# A nanobody against an Arthrobacter NUDIX domain-containing protein

Target, a NUDIX domain-containing protein from Arthrobacter: MLHGTAATVVLMRDHPDGLQVLMLERPRHRGSFAGAWVFPGGRVDPEDYALPGEEDDSDDGELAAARRAAVRETAEETGLHLQEPDLVGLSCWVPPPETPRRYKTWFFLAEAPEGEVLLSPDEHVDAVWLTPAEAFRRQRAGTLELFPPTWVTLHGLLGSETVAAALTAAAQAVPQTYATRRLPGHVPPAMVWQGDPGYPGDPGEEPEKPGEPEKRHRLIMDGNNWSYERTP

Starting nanobody, numbered sequentially along the chain: QVQLQESGGGLVQAGGSLRLSCAASGYTDLIAPLGWYRQAPGKEREFVAAINTGGIAHYADSVKGRFTISRDNAKNTVYLQMNSLKPEDTAVYYCAAKGYFEGEFSYWGQGTQVTVSS

Structure prediction before any mutation:
């Protein structure tokens, strides 16, 4: 049962070192675990949905609300101002059923607008522009904690040299849905998605034909050295 | 869901040692690194130490050199070895974890009392 919907924005900029993304650090001491780094984003509010008389509870209506929330949250958290057409849909993430507070999260790509990042001190303690490769180096070193949706998103950007290339690739694709499941008993821990032979399918549906044994769509979370296996 | 169970608290003289344990159970593949926080009477809860699944540890400045955190991934258990204890280390010590797919809330144990007498 979903608790709600959220939106996340991968703000990107070109840099001599390569495409960089903006990441924000969560506070360490107020019941939050230390060192978690996230993209800007937050919950979709009722006000983000269409006006009265514009009801649409399909994925298209939810996506439209998520797009409006993404603009609002980016301004609130970073002081950077986007317009809705600046956002290109990238993916949608559904947490495992075993998660007690499940938020379906839409991920968008956007070129960073001009301006300095101005943090809300109650929400985030630092901001940094990183290439995906540098984020992974910091994860391996233990100085930056990444969670699976952020990790997979950064991994997908490794092949993009410029903001324009990343936006074009995302605009030409259908946003991918990641309905995450655990791979129970796997050591080290692993998460799986549709296409992997370990994927259990959706609850209440008839079993689908098992995937071929060589097919993969999984994230293996081996200490600080995670690996993503995905066959075409 | 995930449950965290602390043990090892107690009363000890200044300069002594204690070892705390925190065992995680349930869907432990859904949680990020485990760590320790403490709360003294009348004070806010403060970070003590944390260790990720890869063995990388972080410490508050107030405990560096005296406390050592370690992890047994096979048992989903972390340990806090507390040496050279001081009366100001007196607190309830809480084991904590953050879910990989959850927002701002973390999992917390019930806490274990550590009392350091002069």
């Amino acid at each position: 049962m979903l608790h709600g919907t959220a939106a996340t924005v991968v703000l990107m900029r070109d840099h001599p070192d390569g495409l960089q993304v903006l990441m924000l650090e969560r506070p360490r001491h107020r019941g939050s675990f230390a060192g978690a780094w996230v993209f800007p984003g937050g919950r979709v509010d009722p006000e983000d949905y269409a006006l009265p008389g514009e009801e649409d509870d399909s994925d298209d209506g939810e996506l439209a609300a998520a797009r409006r929330a993404a603009v609002r949250e980016t301004a609130e958290e970073t002081g950077l101002h986007l317009q809705e057409p600046d956002l290109v849909g990238l993916s949608c993430w559904v947490p495992p059923p075993e998660t007690p507070r499940r938020y379906k999260t839409w991920f968008f790509l956007a070129e960073a607008p001009e301006g300095e990042v101005l943090l809300s001190p109650d929400e985030h303690v630092d901001a940094v522009w990183l290439t995906p490769a540098e984020a992974f180096r910091r994860q391996r070193a233990g100085t930056l904690e990444l969670f699976p949706p952020t990790w997979v998103t950064l991994h997908g950007l490794l092949g993009s040299e410029t903001v324009a290339a990343a936006l074009t690739a995302a605009a030409q694709a259908v946003p991918q849905t990641y309905a995450t499941r655990r791979l129970p008993g796997h050591v080290p821990p692993a998460m799986v998605w549709q296409g992997d032979p370990g994927y259990p399918g959706d609850p209440g549906e008839e079993p689908e034909k098992p995937g071929e044994p060589e097919k993969r769509h999984r994230l293996i979370m081996d200490g600080n050295n995670w690996s993503y296996e995905r066959t075409p | 869901q995930v449950q965290l169970q602390e043990s090892g608290g107690g009363l000890v003289q200044a300069g002594g040692s204690l070892r705390l344990s925190c065992a995680a159970s349930g869907y432990t593949d859904l949680i990020a690194p485990l760590g320790w926080y403490r709360q003294a009477p009348g004070k806010e809860r403060e970070f003590v130490a944390a260790i990720n699944t890869g063995g990388i540890a972080h410490y508050a400045d107030s405990v560096k050199g005296r406390f050592t955190i370690s992890r047994d991934n096979a048992k989903n258990t972390v340990y806090l070895q507390m040496n050279s204890l001081k009366p100001e280390d007196t607190a309830v010590y809480y084991c904590a974890a953050k879910g990989y797919f959850e927002g701002e809330f973390s999992y917390w144990g019930q806490g274990t009392q550590v009392t350091v007498s002069s």

All structures and binding effects here are a prediction model's estimates, and none was measured.

## CDR3 and its target partners

The first variant was F101L/Y107W. Binder Phe101 lay against target Pro95, Pro96, Pro148, Pro149, Thr180 and Met191, while Tyr107 grazed target Pro100. The variant was predicted to lose much of its affinity. Trp107 leaned on Pro100, but Leu101 reached only Pro95 and Thr99. Prolines pack well against aromatic faces, so losing the ring was the likelier cause.

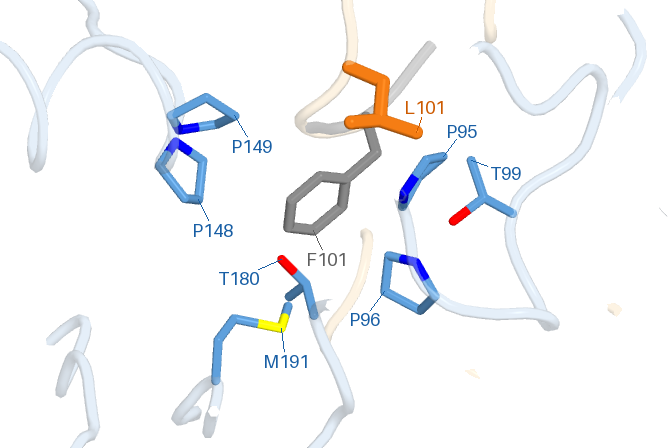
F101L near target Pro95, Pro96, Thr99, Pro148 and Pro149, with the old side chain gray, the new one orange and the target blue. Only one of the repeated predictions is pictured each time, with dashes for its possible hydrogen bonds; the text follows the consensus of the predictions, so the two can differ.

In P33V/Y100E, the proline being replaced touched target Phe33 and Glu145, and the tyrosine touched target Phe147, Pro148, Met221 and Trp226. The computed effect was strongly unfavorable. Val33 kept only Phe33. Glu100 lost both aromatic partners and paired with target Arg182, which gave up its salt bridge to binder Asp29. Burying a charge among nonpolar residues may have been costly.

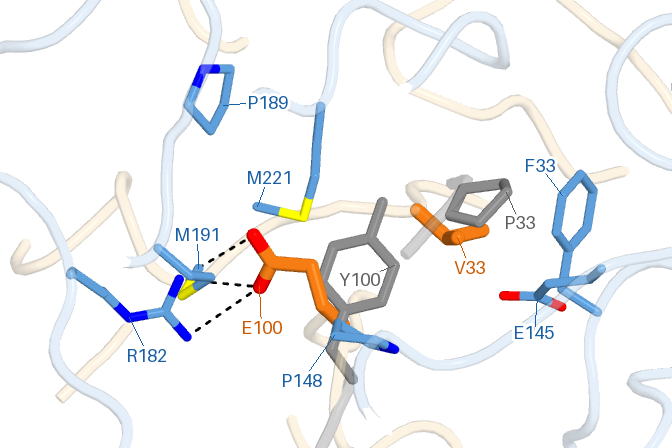
P33V/Y100E with target Phe33, Glu145, Pro148, Arg182 and Met221.

G103E/S106D changed two CDR3 residues that had no consistent target contact. Introducing the pair raised predicted binding, and it became the parent. Glu103 only brushed target Ala6, Arg26 and Gly42, and Asp106 brushed Gly31 and Ser32. Nearby, binder Glu104 gained a salt bridge to target Arg43, and Phe105 settled against target Pro100. Extra negative charge probably suited this arginine-rich region, though neither substitution was tested alone.

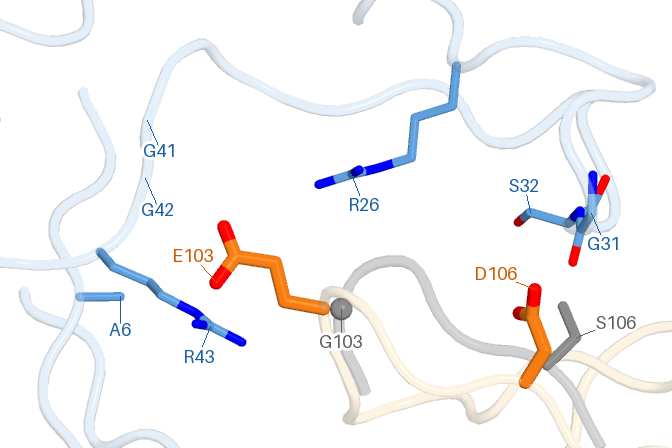
G103E/S106D with target Arg26, Gly31, Ser32, Gly42 and Arg43.

## CDR1 and the surface around target Arg182

Y27A/D106E replaced a tyrosine resting on target Glu98 and Arg182 and an aspartate skimming Gly31 and Ser32. This variant lost affinity in the model. Ala27 kept Arg182 but not Glu98, Glu106 grazed target Arg101, and binder Leu30 left target Met191. Reduced CDR1 packing could account for the loss.

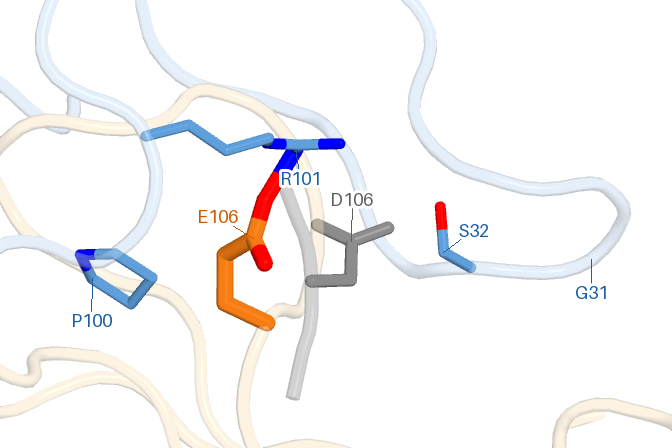
D106E with target Gly31, Ser32, Pro100 and Arg101.

G35A added a methyl group where the binder just reached target Phe33. The predicted effect was unfavorable. Ala35 made no lasting contact, the bridge from binder Glu104 to target Arg43 broke, and binder Phe105 left target Pro100 and Arg101. The methyl may have disturbed how CDR3 sat.

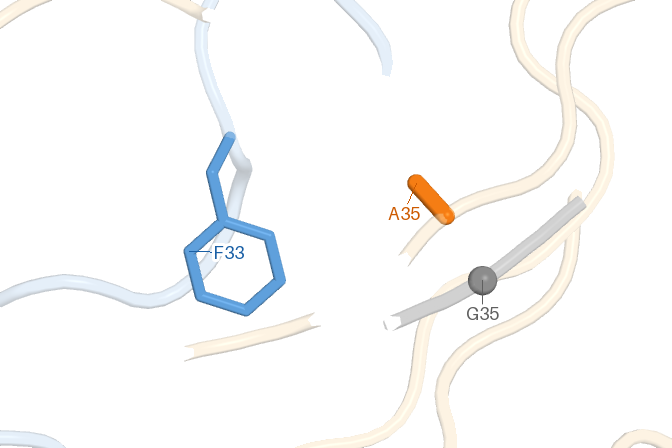
G35A beside target Phe33.

L30P/P33F came next. Binder Leu30 nestled among target Pro96, Glu98, Arg182 and Met191, and Pro33 now touched just Glu145. Together the substitutions sharply lowered modelled binding. The new phenylalanine met target Phe33 and Glu145, but Pro30 touched only Pro189, and binder Tyr27 lost both partners. Proline at 30 probably reshaped CDR1, obscuring any effect of the ring at 33.

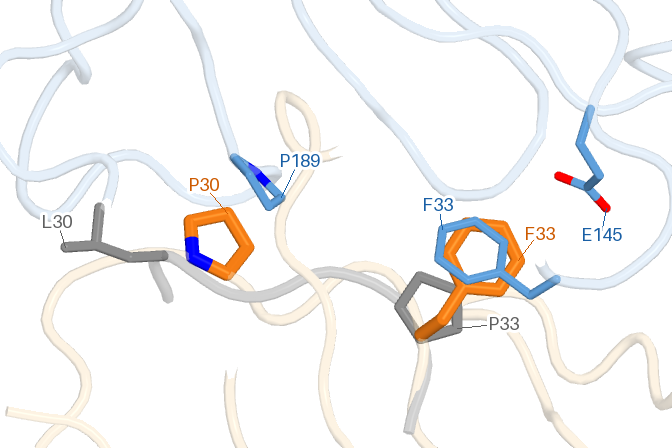
L30P/P33F with target Phe33, Glu145 and Pro189, the old binder laid onto the new pose.

A32R/F101V altered an alanine against target Phe147 and the phenylalanine in the proline cluster. The variant's predicted affinity fell steeply. Arg32 kept Phe147, formed a salt bridge with target Glu145 and hydrogen-bonded to the Leu146 backbone. Val101, however, left the cluster and merely grazed Phe147. The polar gains apparently could not repay the lost packing.

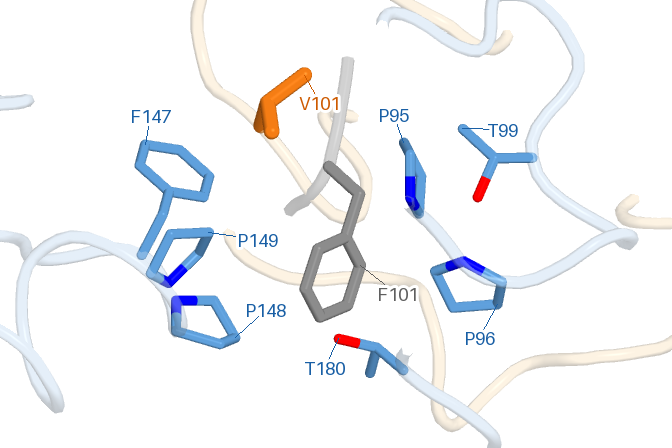
F101V with target Pro95, Pro96, Phe147, Pro148 and Pro149.

Y27F removed only the hydroxyl from the ring lying on target Glu98 and Arg182. The computed effect was severely unfavorable, and the model could not place the binder reliably. The hydroxyl might suit these charged neighbors, but the alanine variant also lacked it and fared less badly, so the size of the loss remained unexplained.

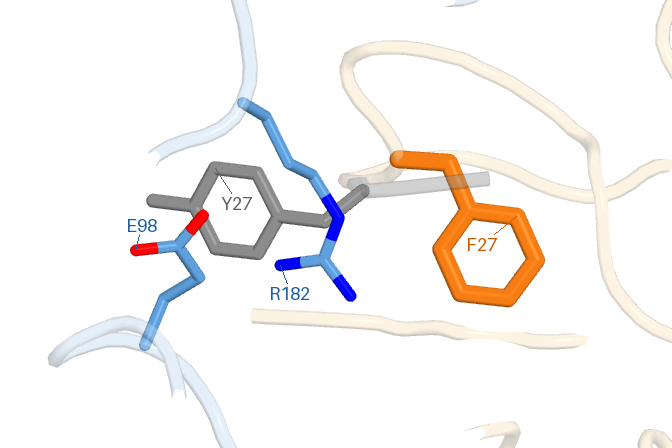
Y27F with target Glu98 and Arg182.

L30V shortened the side chain packed against target Pro96, Glu98, Arg182 and Met191. Introducing it greatly weakened predicted binding. Val30 made only glancing contact with Arg182 and Met191, and binder Asn52 lost its hydrogen bond to target Asn224. As the proline variant had hinted, this site seemed to need leucine's reach.

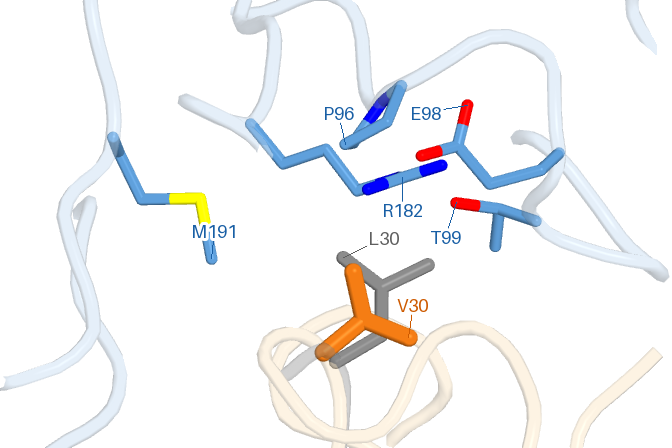
L30V with target Pro96, Glu98, Arg182 and Met191.

## The CDR2 edge and the CDR3 loop

G54T put a side chain on a CDR2 glycine that skimmed target Gly223 and Asn224. The variant lost predicted affinity. Thr54 packed against Asn224, so the contacts offered no explanation; perhaps the turn needed glycine's backbone freedom.

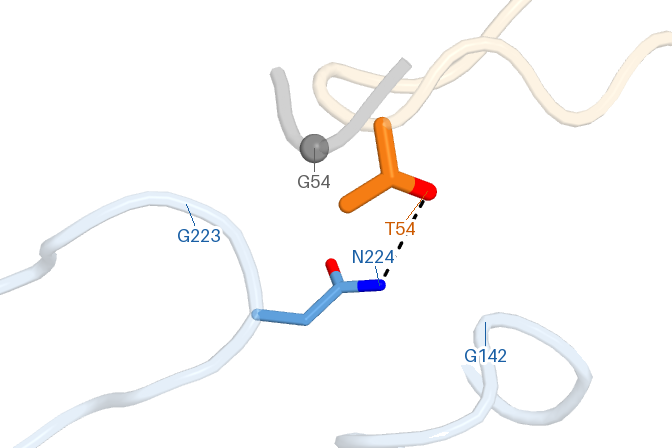
G54T with target Gly142, Gly223 and Asn224.

G99K/E102H changed a glycine grazing target Phe147 and a glutamate lying on target Thr99 and Pro100. The modelled effect was highly unfavorable, with no trustworthy pose to inspect. Making CDR3 more positive near target arginines was one possible cause, and crowding at 99 another.

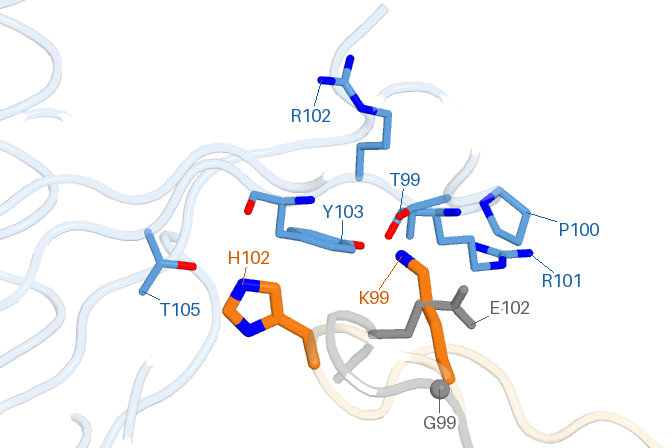
G99K/E102H with target Thr99, Pro100, Arg101 and Arg102, the variant laid onto the earlier design's pose.

E104P replaced the glutamate paired with target Arg43. The substitution lowered computed binding. Pro104 made no stable contact, and binder Phe105 slipped off target Pro100. Both the missing charge and proline's backbone constraint could have contributed.

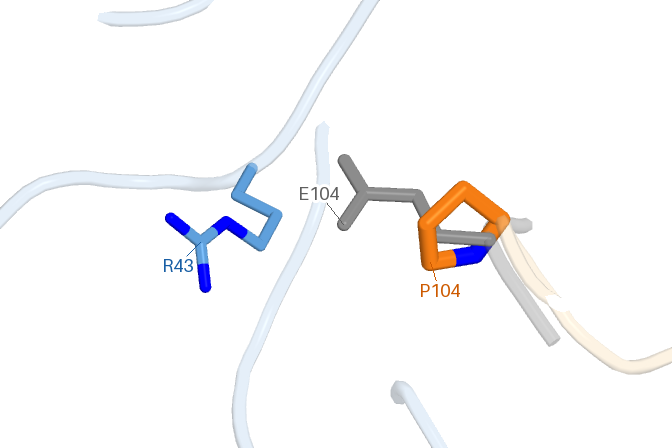
E104P beside target Arg43.

F101K/F105E exchanged two rings for charges: binder Phe101 in the proline cluster and Phe105 against target Pro100 and Arg101. The variant suffered a large predicted loss of affinity. Its placement was too uncertain to assign contacts, but lysine would be a poor match for the largely nonpolar cluster.

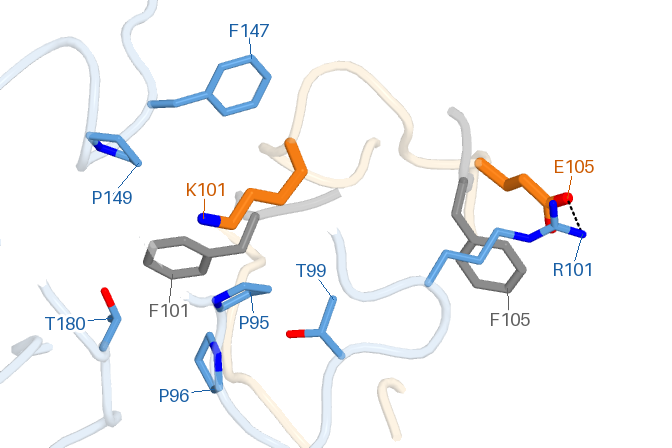
F101K/F105E with target Pro95, Pro96, Arg101, Phe147 and Pro149.

K98V/F101Y changed a lysine lying against target Phe33 and Phe147, along with the same Phe101. The predicted effect was unfavorable. Val98 kept both partners and added target Ser32. Tyr101 held the prolines and Thr180 but lost Met191, as did binder Leu30. The loss was milder than in the other variants at 101, consistent with a preference for a ring, although every one carried a second substitution.

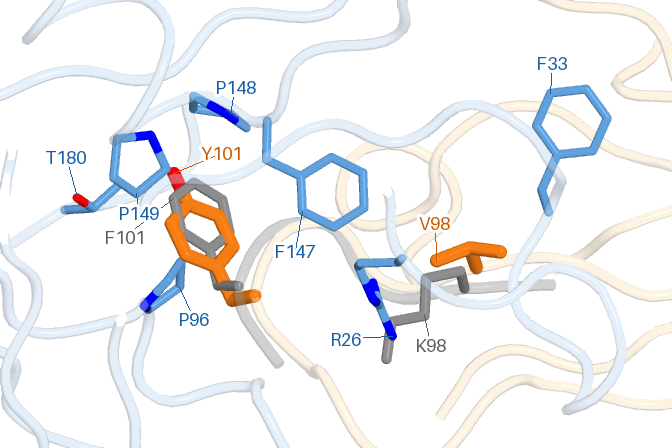
K98V/F101Y with target Phe33, Pro96, Phe147, Pro148 and Pro149.

## Around target Phe33 and Asn224

P33Y replaced the binder proline touching target Glu145. Introducing it raised predicted binding, and this variant became the parent. The pose shifted: Tyr33 and framework Phe47 packed on target Phe33, while binder Lys98 traded its contact with target Phe147 for a salt bridge to Glu145. Aromatic packing and the new ion pair probably drove the gain. The earlier phenylalanine at 33 had come with L30P, so whether the hydroxyl mattered remained open.

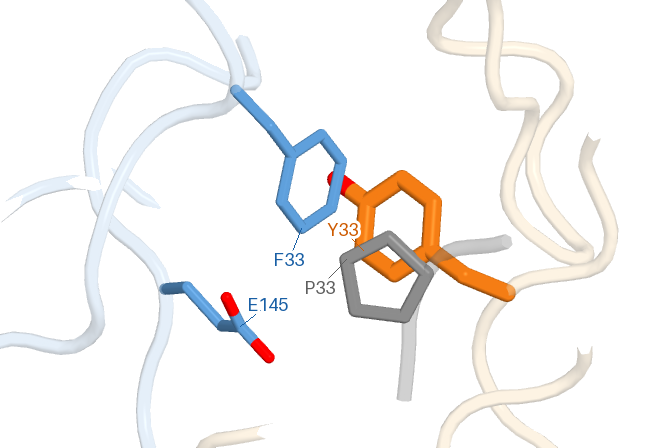
P33Y with target Phe33 and Glu145.

G54L revisited the glycine lightly touching target Gly223 and Asn224. The variant lost affinity in the model. Leu54 packed on both, but the hydrogen bond from binder Asn52 to Asn224 disappeared, as did the salt bridges from binder Lys98 to target Glu145 and binder Glu102 to target Arg101. As with threonine, added contact did not help, suggesting that this turn preferred glycine.

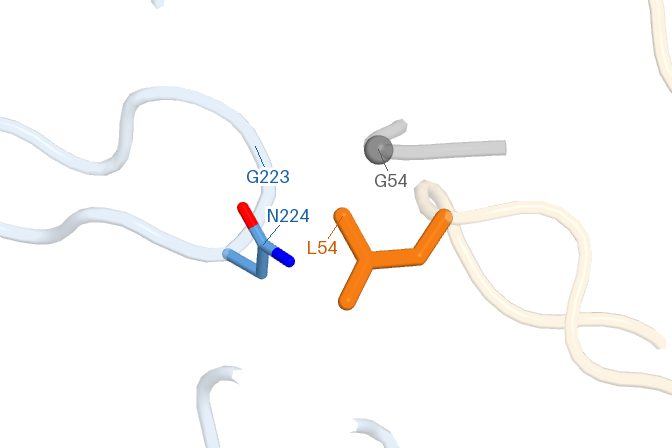
G54L with target Gly223 and Asn224.

## What the target wants

The best design carried P33Y/G103E/S106D and was predicted to bind far better than the start, with a confidently modelled interface.

Final sequence: QVQLQESGGGLVQAGGSLRLSCAASGYTDLIAYLGWYRQAPGKEREFVAAINTGGIAHYADSVKGRFTISRDNAKNTVYLQMNSLKPEDTAVYYCAAKGYFEEEFDYWGQGTQVTVSS

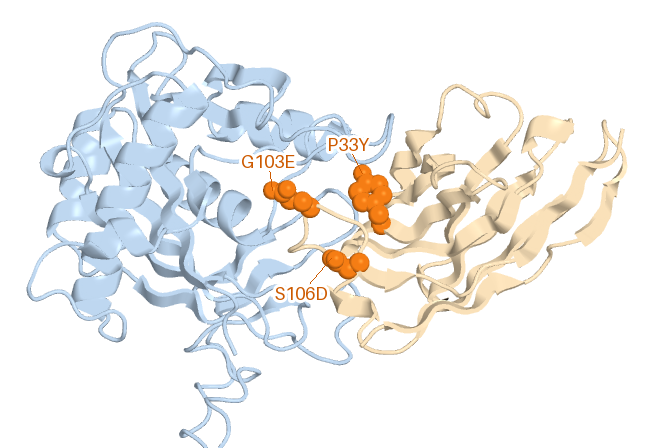
The final complex, with the target pale blue, the binder pale orange and the side chains that differ from the start as orange spheres.

The predictions favor a nonpolar core, with binder Phe101 against the target's prolines and Met191, Leu30 reaching Pro96 and Met191, and Tyr100 on Pro148, Met221 and Trp226. They also favor tyrosine at binder 27, against target Glu98 and Arg182, and at binder 33, which joined Phe47, His58 and Phe105 around target Phe33.

Around that core, they favor complementary charges, especially an acidic CDR3. In the final model, binder Glu102 and Asp106 paired with target Arg101, Glu103 with Arg26, Asp29 with Arg182, and Lys98 with Glu145. Binder Asn52 added a hydrogen bond to target Asn224.

The predictions argue against shortening binder Leu30, altering Tyr27, adding side chains at Gly35 or Gly54, and putting proline at 104. Less directly, because those substitutions came in pairs, they disfavor replacing the rings at 100 and 101 with aliphatic or charged groups, or making CDR3 more positive.